Side-chain changes in an antibody Fv designed against a metalloprotease

The starting design was an antibody Fv, modelled against a metalloprotease with its binding loops spread over the target's loops, neighbouring strands and a helix. All structures here were predicted, and every effect on binding was judged from the computed interface rather than measured.

Target: MRIHVHRTGGFAGVDRRAEVDTSGRPDADDWQDLAKQAVATGRTEPPVGVPDGFSYQITVDGRTVYCSDPRLTKEQRSLITKVMKEGA

Starting design: VH: EVQLVQSGAEVKKPGSSVKVSCKASGGDWDWIIISWVRQAPGQGLEWMGGIEVNGATTNYAQKFQGRVTITADESTSTAYMELSSLRSEDTAVYYCARSDISSERGTGLLASWGQGTLVTVSS VL: NFMLTQPHSVSESPGKTVTISCTRSSGSIGSNYVYWYQQRPGSAPTTVIYRNNKRPSGVPDRFSGSIDSSSNSASLTISGLKTEDEADYYCQSLDSSTQSLVFGGGTKLTVL

A model of the two together, with the target as the first chain:
Amino acid sequence: MRIHVHRTGGFAGVDRRAEVDTSGRPDADDWQDLAKQAVATGRTEPPVGVPDGFSYQITVDGRTVYCSDPRLTKEQRSLITKVMKEGA
Amino acid sequence: EVQLVQSGAEVKKPGSSVKVSCKASGGDWDWIIISWVRQAPGQGLEWMGGIEVNGATTNYAQKFQGRVTITADESTSTAYMELSSLRSEDTAVYYCARSDISSERGTGLLASWGQGTLVTVSS
Amino acid sequence: NFMLTQPHSVSESPGKTVTISCTRSSGSIGSNYVYWYQQRPGSAPTTVIYRNNKRPSGVPDRFSGSIDSSSNSASLTISGLKTEDEADYYCQSLDSSTQSLVFGGGTKLTVL
């Protein structure tokens, strides 16, 4: 499973991207469960953002969904954190 | 519930450098920005720069570009601000302050502040 | 690159209402949230208003914030003034073009 996260907008940070390939990882099932939950509540089109907000594009095996500040779900937050920290 | 605790006051000579620490406790380190804000005696608040601690991405106010270095150490949950080539006009209280990335209160909010560190630059 | 302009000082009697303005020099005041901080002598700032008009827990409802697009400004309004409201007040906003924080010059509130 290939997961890509692209963050735009916001404060202090620039446009950030990170990607992880979960194939062959011992935690691959945990990644799959988290990615499925995060994608389930994503939008199919980019939302109009709020002032000062970040916007996120999450792509899982070619399927793209969108979410944005101020309303990330717990699972979306967890996936984004994990990809940004462990990805390249 | 997030607390920011800064290092103690310092007296410095012109031309030297100062490094102020800011230890964060509580909260979600992976989703914070630490800003540094100074206040000269009788003056207003002035943003110097900030760091997104996950990935160590920094941004500096143009006025301080080249003299300020902001770093973070995840293992100790501590941010640092180093100001070089000190001048008497750098005498100020230096605050660290925390923003939360993707907060419903707004990412630009300085939600928590350290107690401040007085840096005195004198001959 | 914009500036936020506040009056240097305001004063009013206990029990009355004061309004502190924060005027943005370029671009729309509504493009970025406005935050308001209270600073008492010898202390770090604390938040009294976030996202233009929201109060943190523990801030009295006599503190309110507003935006006026016609004057390109934000306002902090304090009703039922108390002597403990005597402090410096700062507005602050994000400059998206430079990804930097901009503070107003500060307003000293005196409660006579």
């Amino acid at each position: 499973m290939r997961i890509h996260v692209h963050r735009t907008g916001g404060f202090a940070g620039v446009d950030r991207r990170a990607e992880v390939d979960t194939s062959g990882r011992p935690d691959a099932d945990d990644w799959q469960d988290l990615a499925k939950q995060a994608v389930a509540t994503g939008r199919t089109e980019p939302p109009v953002g709020v002032p000062d907000g970040f916007s996120y594009q999450i792509t899982v095996d070619g399927r793209t969904v969108y979410c944005s500040d101020p309303r990330l779900t717990k699972e979306q937050r967890s996936l984004i954190t994990k990809v940004m920290k462990e990805g390249a | 519930e997030v607390q920011l605790v800064q290092s103690g006051a310092e007296v410095k000579k012109p031309g030297s450098s100062v490094k102020v620490s800011c230890k964060a406790s509580g909260g979600d380190w992976d989703w914070i920005i630490i800003s540094w804000v100074r206040q000269a005696p009788g003056q207003g608040l002035e943003w110097m720069g900030g760091i997104e601690v996950n990935g160590a991405t920094t941004n500096y106010a143009q006025k301080f570009q080249g003299r300020v270095t902001i770093t973070a150490d995840e293992s100790t949950s501590t941010a640092y601000m180093e100001l070089s080539s000190l001048r008497s006009e750098d005498t100020a209280v230096y605050y660290c302050a925390r923003s939360d990335i993707s907060s419903e209160r707004g990412t630009g909010l300085l939600a928590s502040w350290g107690q401040g560190t007085l840096v005195t630059v004198s001959s | 690159n914009f500036m936020l302009t506040q009056p240097h000082s305001v004063s009013e009697s206990p029990g009355k209402t004061v309004t502190i303005s924060c005027t943005r020099s370029s671009g729309s005041i509504g493009s970025n949230y406005v935050y308001w901080y209270q600073q008492r002598p010898g202390s770090a700032p604390t938040t009294v208003i976030y996202r233009n008009n929201k109060r943190p827990s523990g801030v009295p409802d006599r503190f309110s914030g507003s935006i006026d697009s016609s004057s390109n400004s934000a306002s902090l309004t304090i009703s039922g003034l108390k002597t403990e409201d005597e402090a410096d007040y700062y507005c602050q906003s994000l400059d998206s073009s430079t990804q930097s924080l901009v503070f107003g010059g500060g307003t000293k509130l005196t409660v006579l």

Binder residues carry H: or L: for the heavy or light chain and are numbered sequentially along each; unprefixed residues belong to the target.

Both chains gathered around the target's Phe11, through residues including H:Ile33, H:Thr107, L:Leu94 and L:Leu101, while H:Ile101 rested on Phe54. H:Trp31 lay against the helix at Arg77, Ile80 and Thr81. Acidic heavy-chain residues paired with Arg7, Arg16, Arg71 and Lys85, and CDR-L1 hydrogen-bonded to Asp52. This design was the first baseline, the best design so far, from which a mutant was made and against which it was judged.

The first mutant carried H:Ser102→Asp in CDR-H3, where the serine had hydrogen-bonded to Asp69. Its affinity was estimated to be higher than the baseline's, and the change was kept. The aspartate formed a salt bridge with Arg77, hydrogen-bonded to the backbone of Arg71 and Leu72, and lay against Pro70 and Leu72. In this setting, those contacts apparently outweighed the like charge of nearby Asp69.

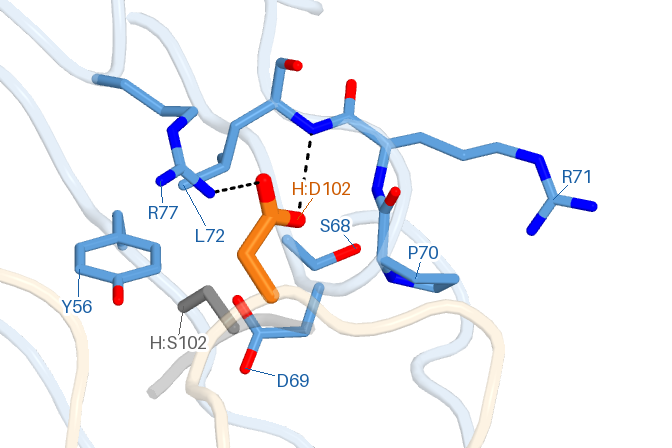
H:Ser102→Asp, with the old side chain in gray, the new one in orange, and target residues including Asp69, Arg71, Leu72 and Arg77 in blue. Throughout, dashed lines are the polar contacts of just the one model drawn; the text follows the consensus of the predictions, so the two can differ.

L:Gln99→Gly removed a CDR-L3 side chain that had touched Phe11 and Val14. Predicted affinity stayed about level, and the baseline stood. The glycine made a backbone-to-backbone hydrogen bond with Ala12, which may have offset the lost packing.

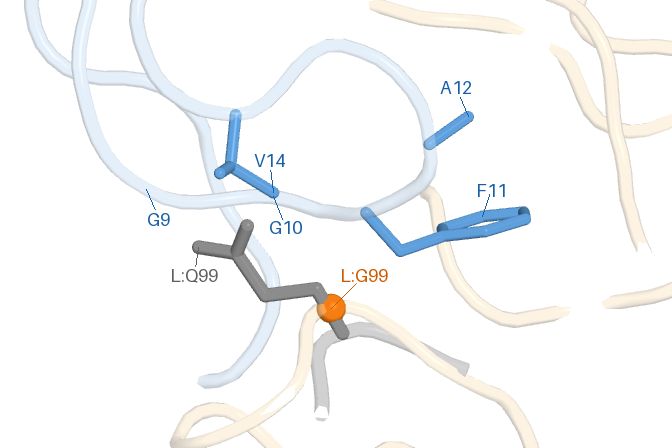
L:Gln99→Gly beside the target's Phe11, Ala12 and Val14.

H:Ser103→Val altered a CDR-H3 residue that had only grazed Pro70. Computationally, this mutant bound less well than the baseline, and it was set aside. Valine settled against Gly53 and Asp69, but H:Asp28 lost a salt bridge to Arg77, and H:Trp31 lost contact with Tyr56 and Leu72. Fitting the branched side chain probably shifted the binder at the expense of CDR-H1.

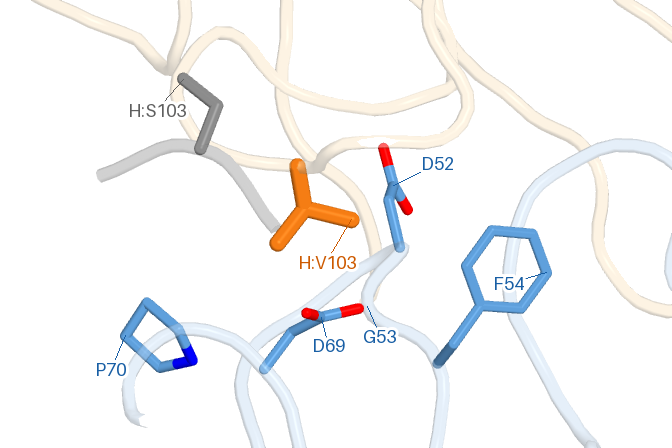
H:Ser103→Val with the target's Gly53, Asp69 and Pro70.

L:Leu94→Ser shortened a CDR-L3 residue lying against Phe11 and Asp52. The estimated affinity was close to the baseline's, so leucine stayed. Serine still reached Phe11, though not Asp52, suggesting that a full-sized hydrophobic side chain was not essential here.

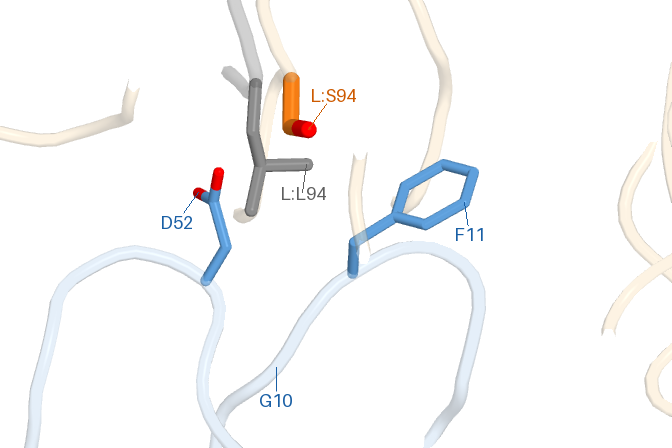
L:Leu94→Ser near the target's Gly10, Phe11 and Asp52.

H:Ile101→Tyr put an aromatic ring at the CDR-H3 position resting on Phe54. Predicted affinity fell steeply, and the change was dropped. Tyrosine still touched Phe54, but neighbouring H:Asp102 lost its hydrogen bonds with Asp69, Arg71 and Leu72. The ring probably needed more room than the site offered and displaced the adjoining stretch of loop.

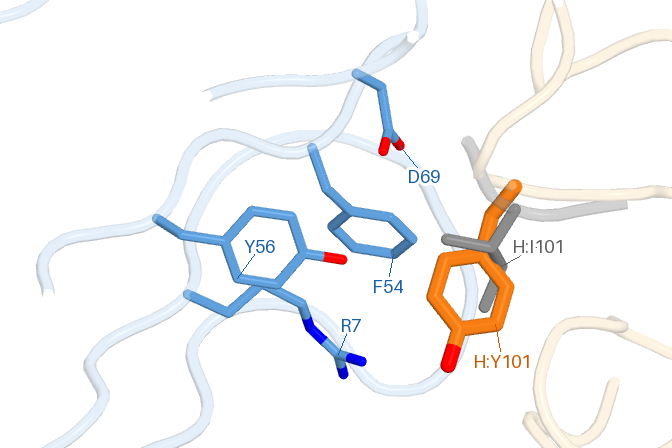
H:Ile101→Tyr among the target's Arg7, Phe54, Tyr56 and Asp69.

H:Glu104→Phe replaced a CDR-H3 glutamate that lay against Pro70 and, in the starting design, had paired with Arg71. In the computed comparison, the mutant bound far less well than the baseline and was discarded. Phenylalanine found no lasting contact with the target. The likely cost was trading a charge suited to the surroundings of Arg71 for a hydrophobic ring with no partner.

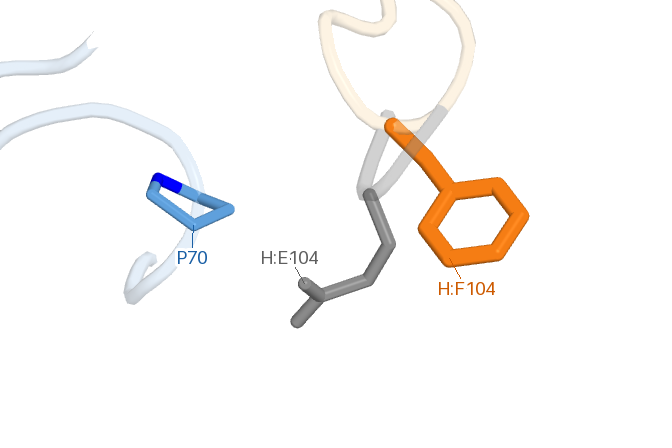
H:Glu104→Phe and the target's Pro70.

H:Thr107→Phe enlarged a CDR-H3 residue that had touched Phe11 and Phe54 and hydrogen-bonded to Asp69. Affinity was estimated to be lower than the baseline's, so threonine remained. The phenylalanine kept both aromatic neighbours, reached Gly10, Asp52 and Gly53, and made a backbone hydrogen bond with Asp52. However, the bond to Asp69 disappeared, as did contacts elsewhere, including that of H:Ile33 with Phe54. The ring seems to have widened its own footprint by crowding out other residues.

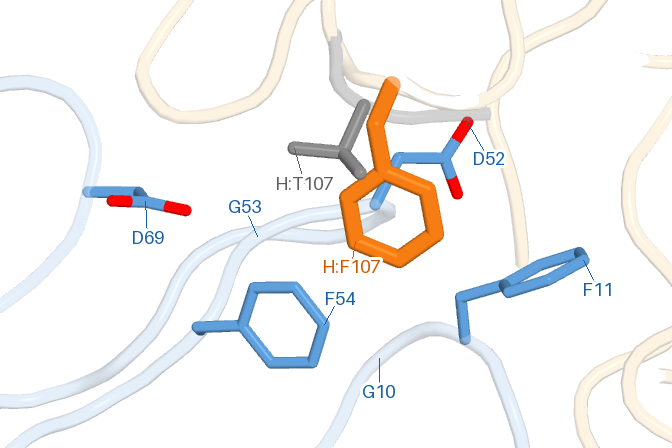
H:Thr107→Phe with the target's Phe11, Asp52, Phe54 and Asp69.

H:Asn54→Leu changed a CDR-H2 residue that had touched Lys85 and made a backbone hydrogen bond to Arg16. Predicted affinity rose, and this mutant became the baseline. Leucine lay along the helix against Thr81, Met84 and Lys85. Methionine and the carbon-rich parts of threonine and lysine suit an aliphatic partner, and covering them plausibly outweighed the loss of the salt bridge between H:Glu52 and Arg16.

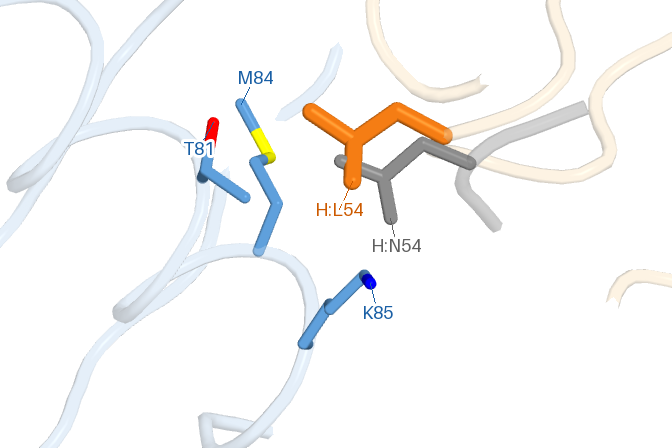
H:Asn54→Leu beside the target's Thr81, Met84 and Lys85.

H:Ser103→Asn returned to the CDR-H3 serine at the edge of Pro70. Computationally, the mutant bound comparably to the baseline and was not carried forward. Asparagine likewise only brushed Pro70. Unlike valine, this polar residue apparently stayed at the margin and left the rest of the interface undisturbed.

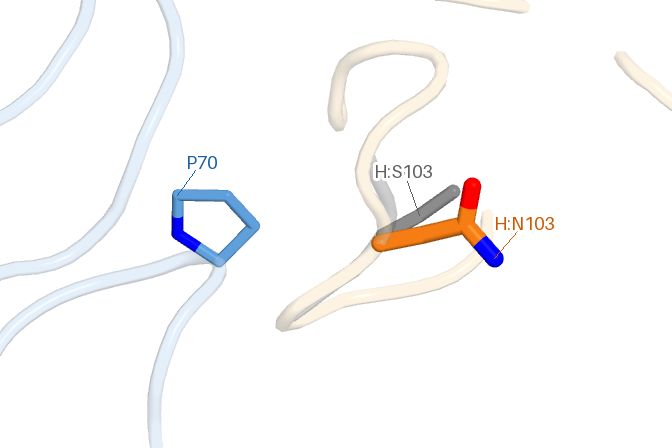
H:Ser103→Asn near the target's Pro70.

H:Glu52→Val removed a CDR-H2 charge that had formed a salt bridge with Arg7. The mutant's estimated affinity exceeded the baseline's, and the change was adopted. Valine fitted against Arg7, Ala12 and Phe54, while Arg7 gained hydrogen bonds with H:Thr57 and the backbone of H:Leu54. L:Asn32 and L:Tyr33 lost theirs to Asp52. A compact nonpolar residue probably suited this partly hydrophobic spot, with the arginine's new polar partners compensating for the salt bridge.

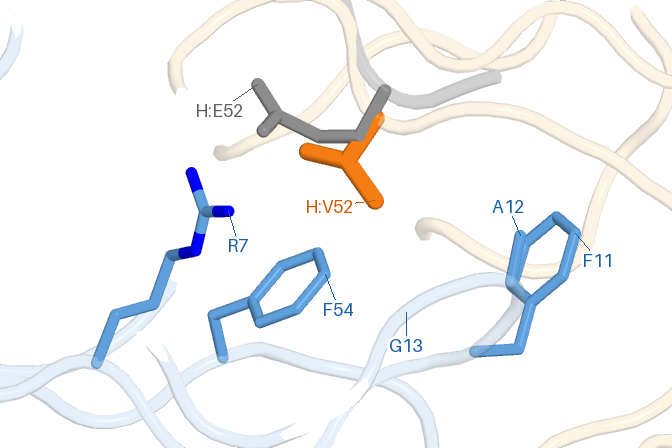
H:Glu52→Val among the target's Arg7, Ala12 and Phe54.

H:Asn59→Leu altered a CDR-H2 residue that had touched Ala12 and shared a backbone hydrogen bond with it. Predicted affinity hardly moved, and asparagine stayed. Leucine kept the contact without the hydrogen bond, and nearby packing was both gained and lost. Extra hydrophobicity seemed to offer no net benefit here.

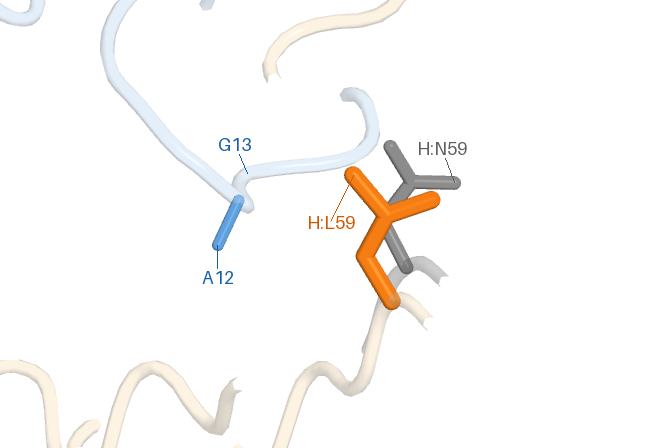
H:Asn59→Leu next to the target's Ala12 and Gly13.

H:Asp102→Gly removed the CDR-H3 side chain that engaged Arg77 and the backbone of Arg71 and Leu72. In the computed comparison, the mutant bound about as well as the baseline, which kept its aspartate. Glycine only skimmed Asp69 and Pro70, so the contacts did not explain the result. Relief of repulsion from Asp69, or a freer backbone, may have balanced the losses, or the CDR-H2 changes may have made this position matter less.

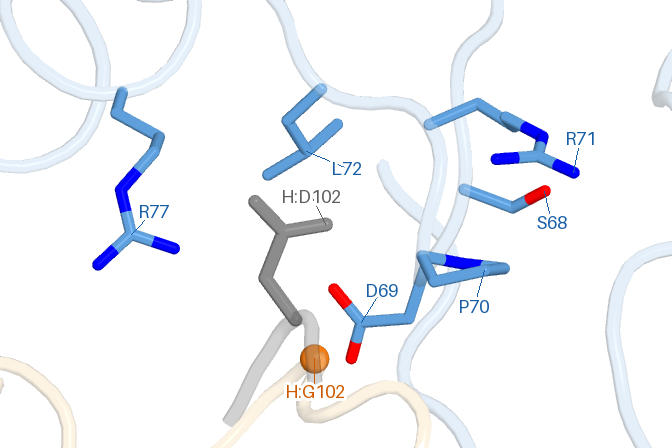
H:Asp102→Gly with the target's Asp69, Pro70, Arg71, Leu72 and Arg77.

H:Ile101→Trp again replaced the CDR-H3 isoleucine on Phe54. Affinity was estimated to be far below the baseline's, and isoleucine was retained. Tryptophan lost Phe54 and made only glancing contact with Asp69 and Arg77, while hydrogen bonds from H:Thr107 to Asp52 and from L:Gln99 to Gly13 disappeared. Together with the tyrosine result, this suggested a space too tight for a large aromatic residue.

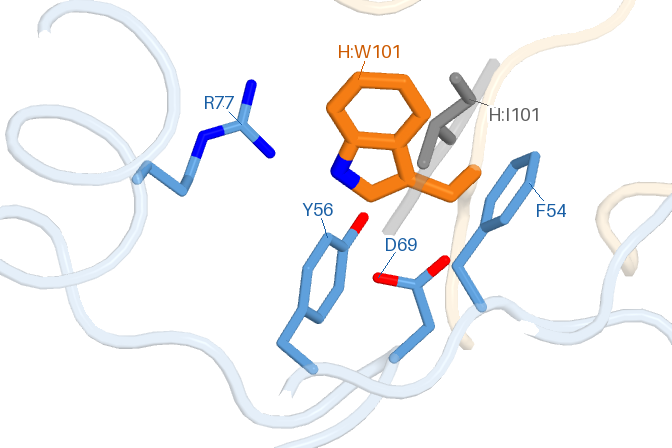
H:Ile101→Trp among the target's Phe54, Tyr56, Asp69 and Arg77.

L:Tyr33→Phe took the hydroxyl off a CDR-L1 ring lying on Pro51 and Asp52. Predicted affinity was essentially flat, and the baseline was unchanged. Phenylalanine held the same contacts and also reached Val50, implying that the ring did the packing and the hydroxyl added little.

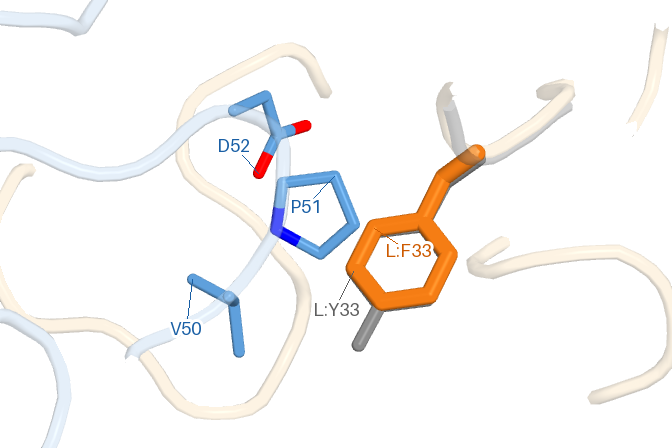
L:Tyr33→Phe beside the target's Val50, Pro51 and Asp52.

L:Ser100→Thr added a methyl group to a CDR-L3 residue that had scarcely reached Phe11. Computationally, the mutant bound much like the baseline, and serine stayed. Threonine was just as marginal a contact, probably too far out for the methyl to matter.

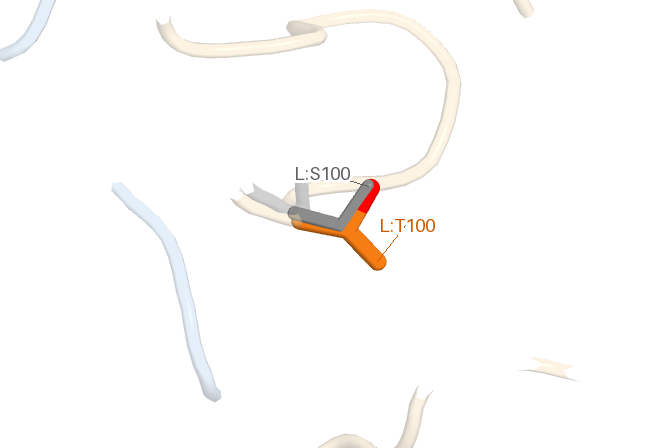
L:Ser100→Thr, with no target residue near enough to be drawn.

The best design overall carried H:Glu52→Val/H:Asn54→Leu/H:Ser102→Asp. It was predicted to bind far better than the starting design, and its interface was modelled with confidence.

Final design: VH: EVQLVQSGAEVKKPGSSVKVSCKASGGDWDWIIISWVRQAPGQGLEWMGGIVVLGATTNYAQKFQGRVTITADESTSTAYMELSSLRSEDTAVYYCARSDIDSERGTGLLASWGQGTLVTVSS VL: NFMLTQPHSVSESPGKTVTISCTRSSGSIGSNYVYWYQQRPGSAPTTVIYRNNKRPSGVPDRFSGSIDSSSNSASLTISGLKTEDEADYYCQSLDSSTQSLVFGGGTKLTVL

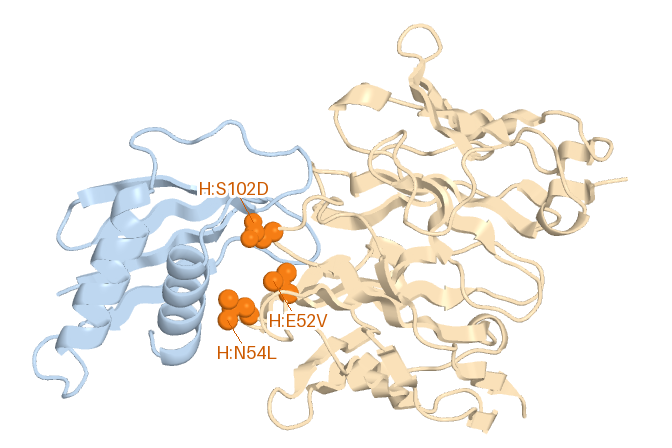
The final complex, with the target in pale blue, the binder in pale orange, and the side chains that differ from the start as orange spheres.

Taken together, the predictions favored a binder that surrounded Phe11 with both chains, met Phe54 with compact side chains at H:Ile33, H:Val52, H:Ile101 and H:Thr107, and covered the helix with H:Trp31 and H:Leu54. Aliphatic residues were preferred to the original polar ones at H:52 and H:54, even at the cost of salt bridges. Around this core, the favored design held Asp52 with hydrogen bonds and set acidic residues against Arg71, Arg77 and Lys85. Aspartate was preferred to serine at H:102, although glycine did about as well as aspartate in the later baseline.

The predictions disfavored large aromatic residues in CDR-H3, strongly at H:101 and H:104 and plainly at H:107, and preferred serine or asparagine to valine at H:103. They were largely indifferent to the changes tried at H:59 and in the light chain. Overall, they favored hydrophobic side chains sized to fit a nonpolar patch of the target over bulk that unsettled the neighbouring contacts.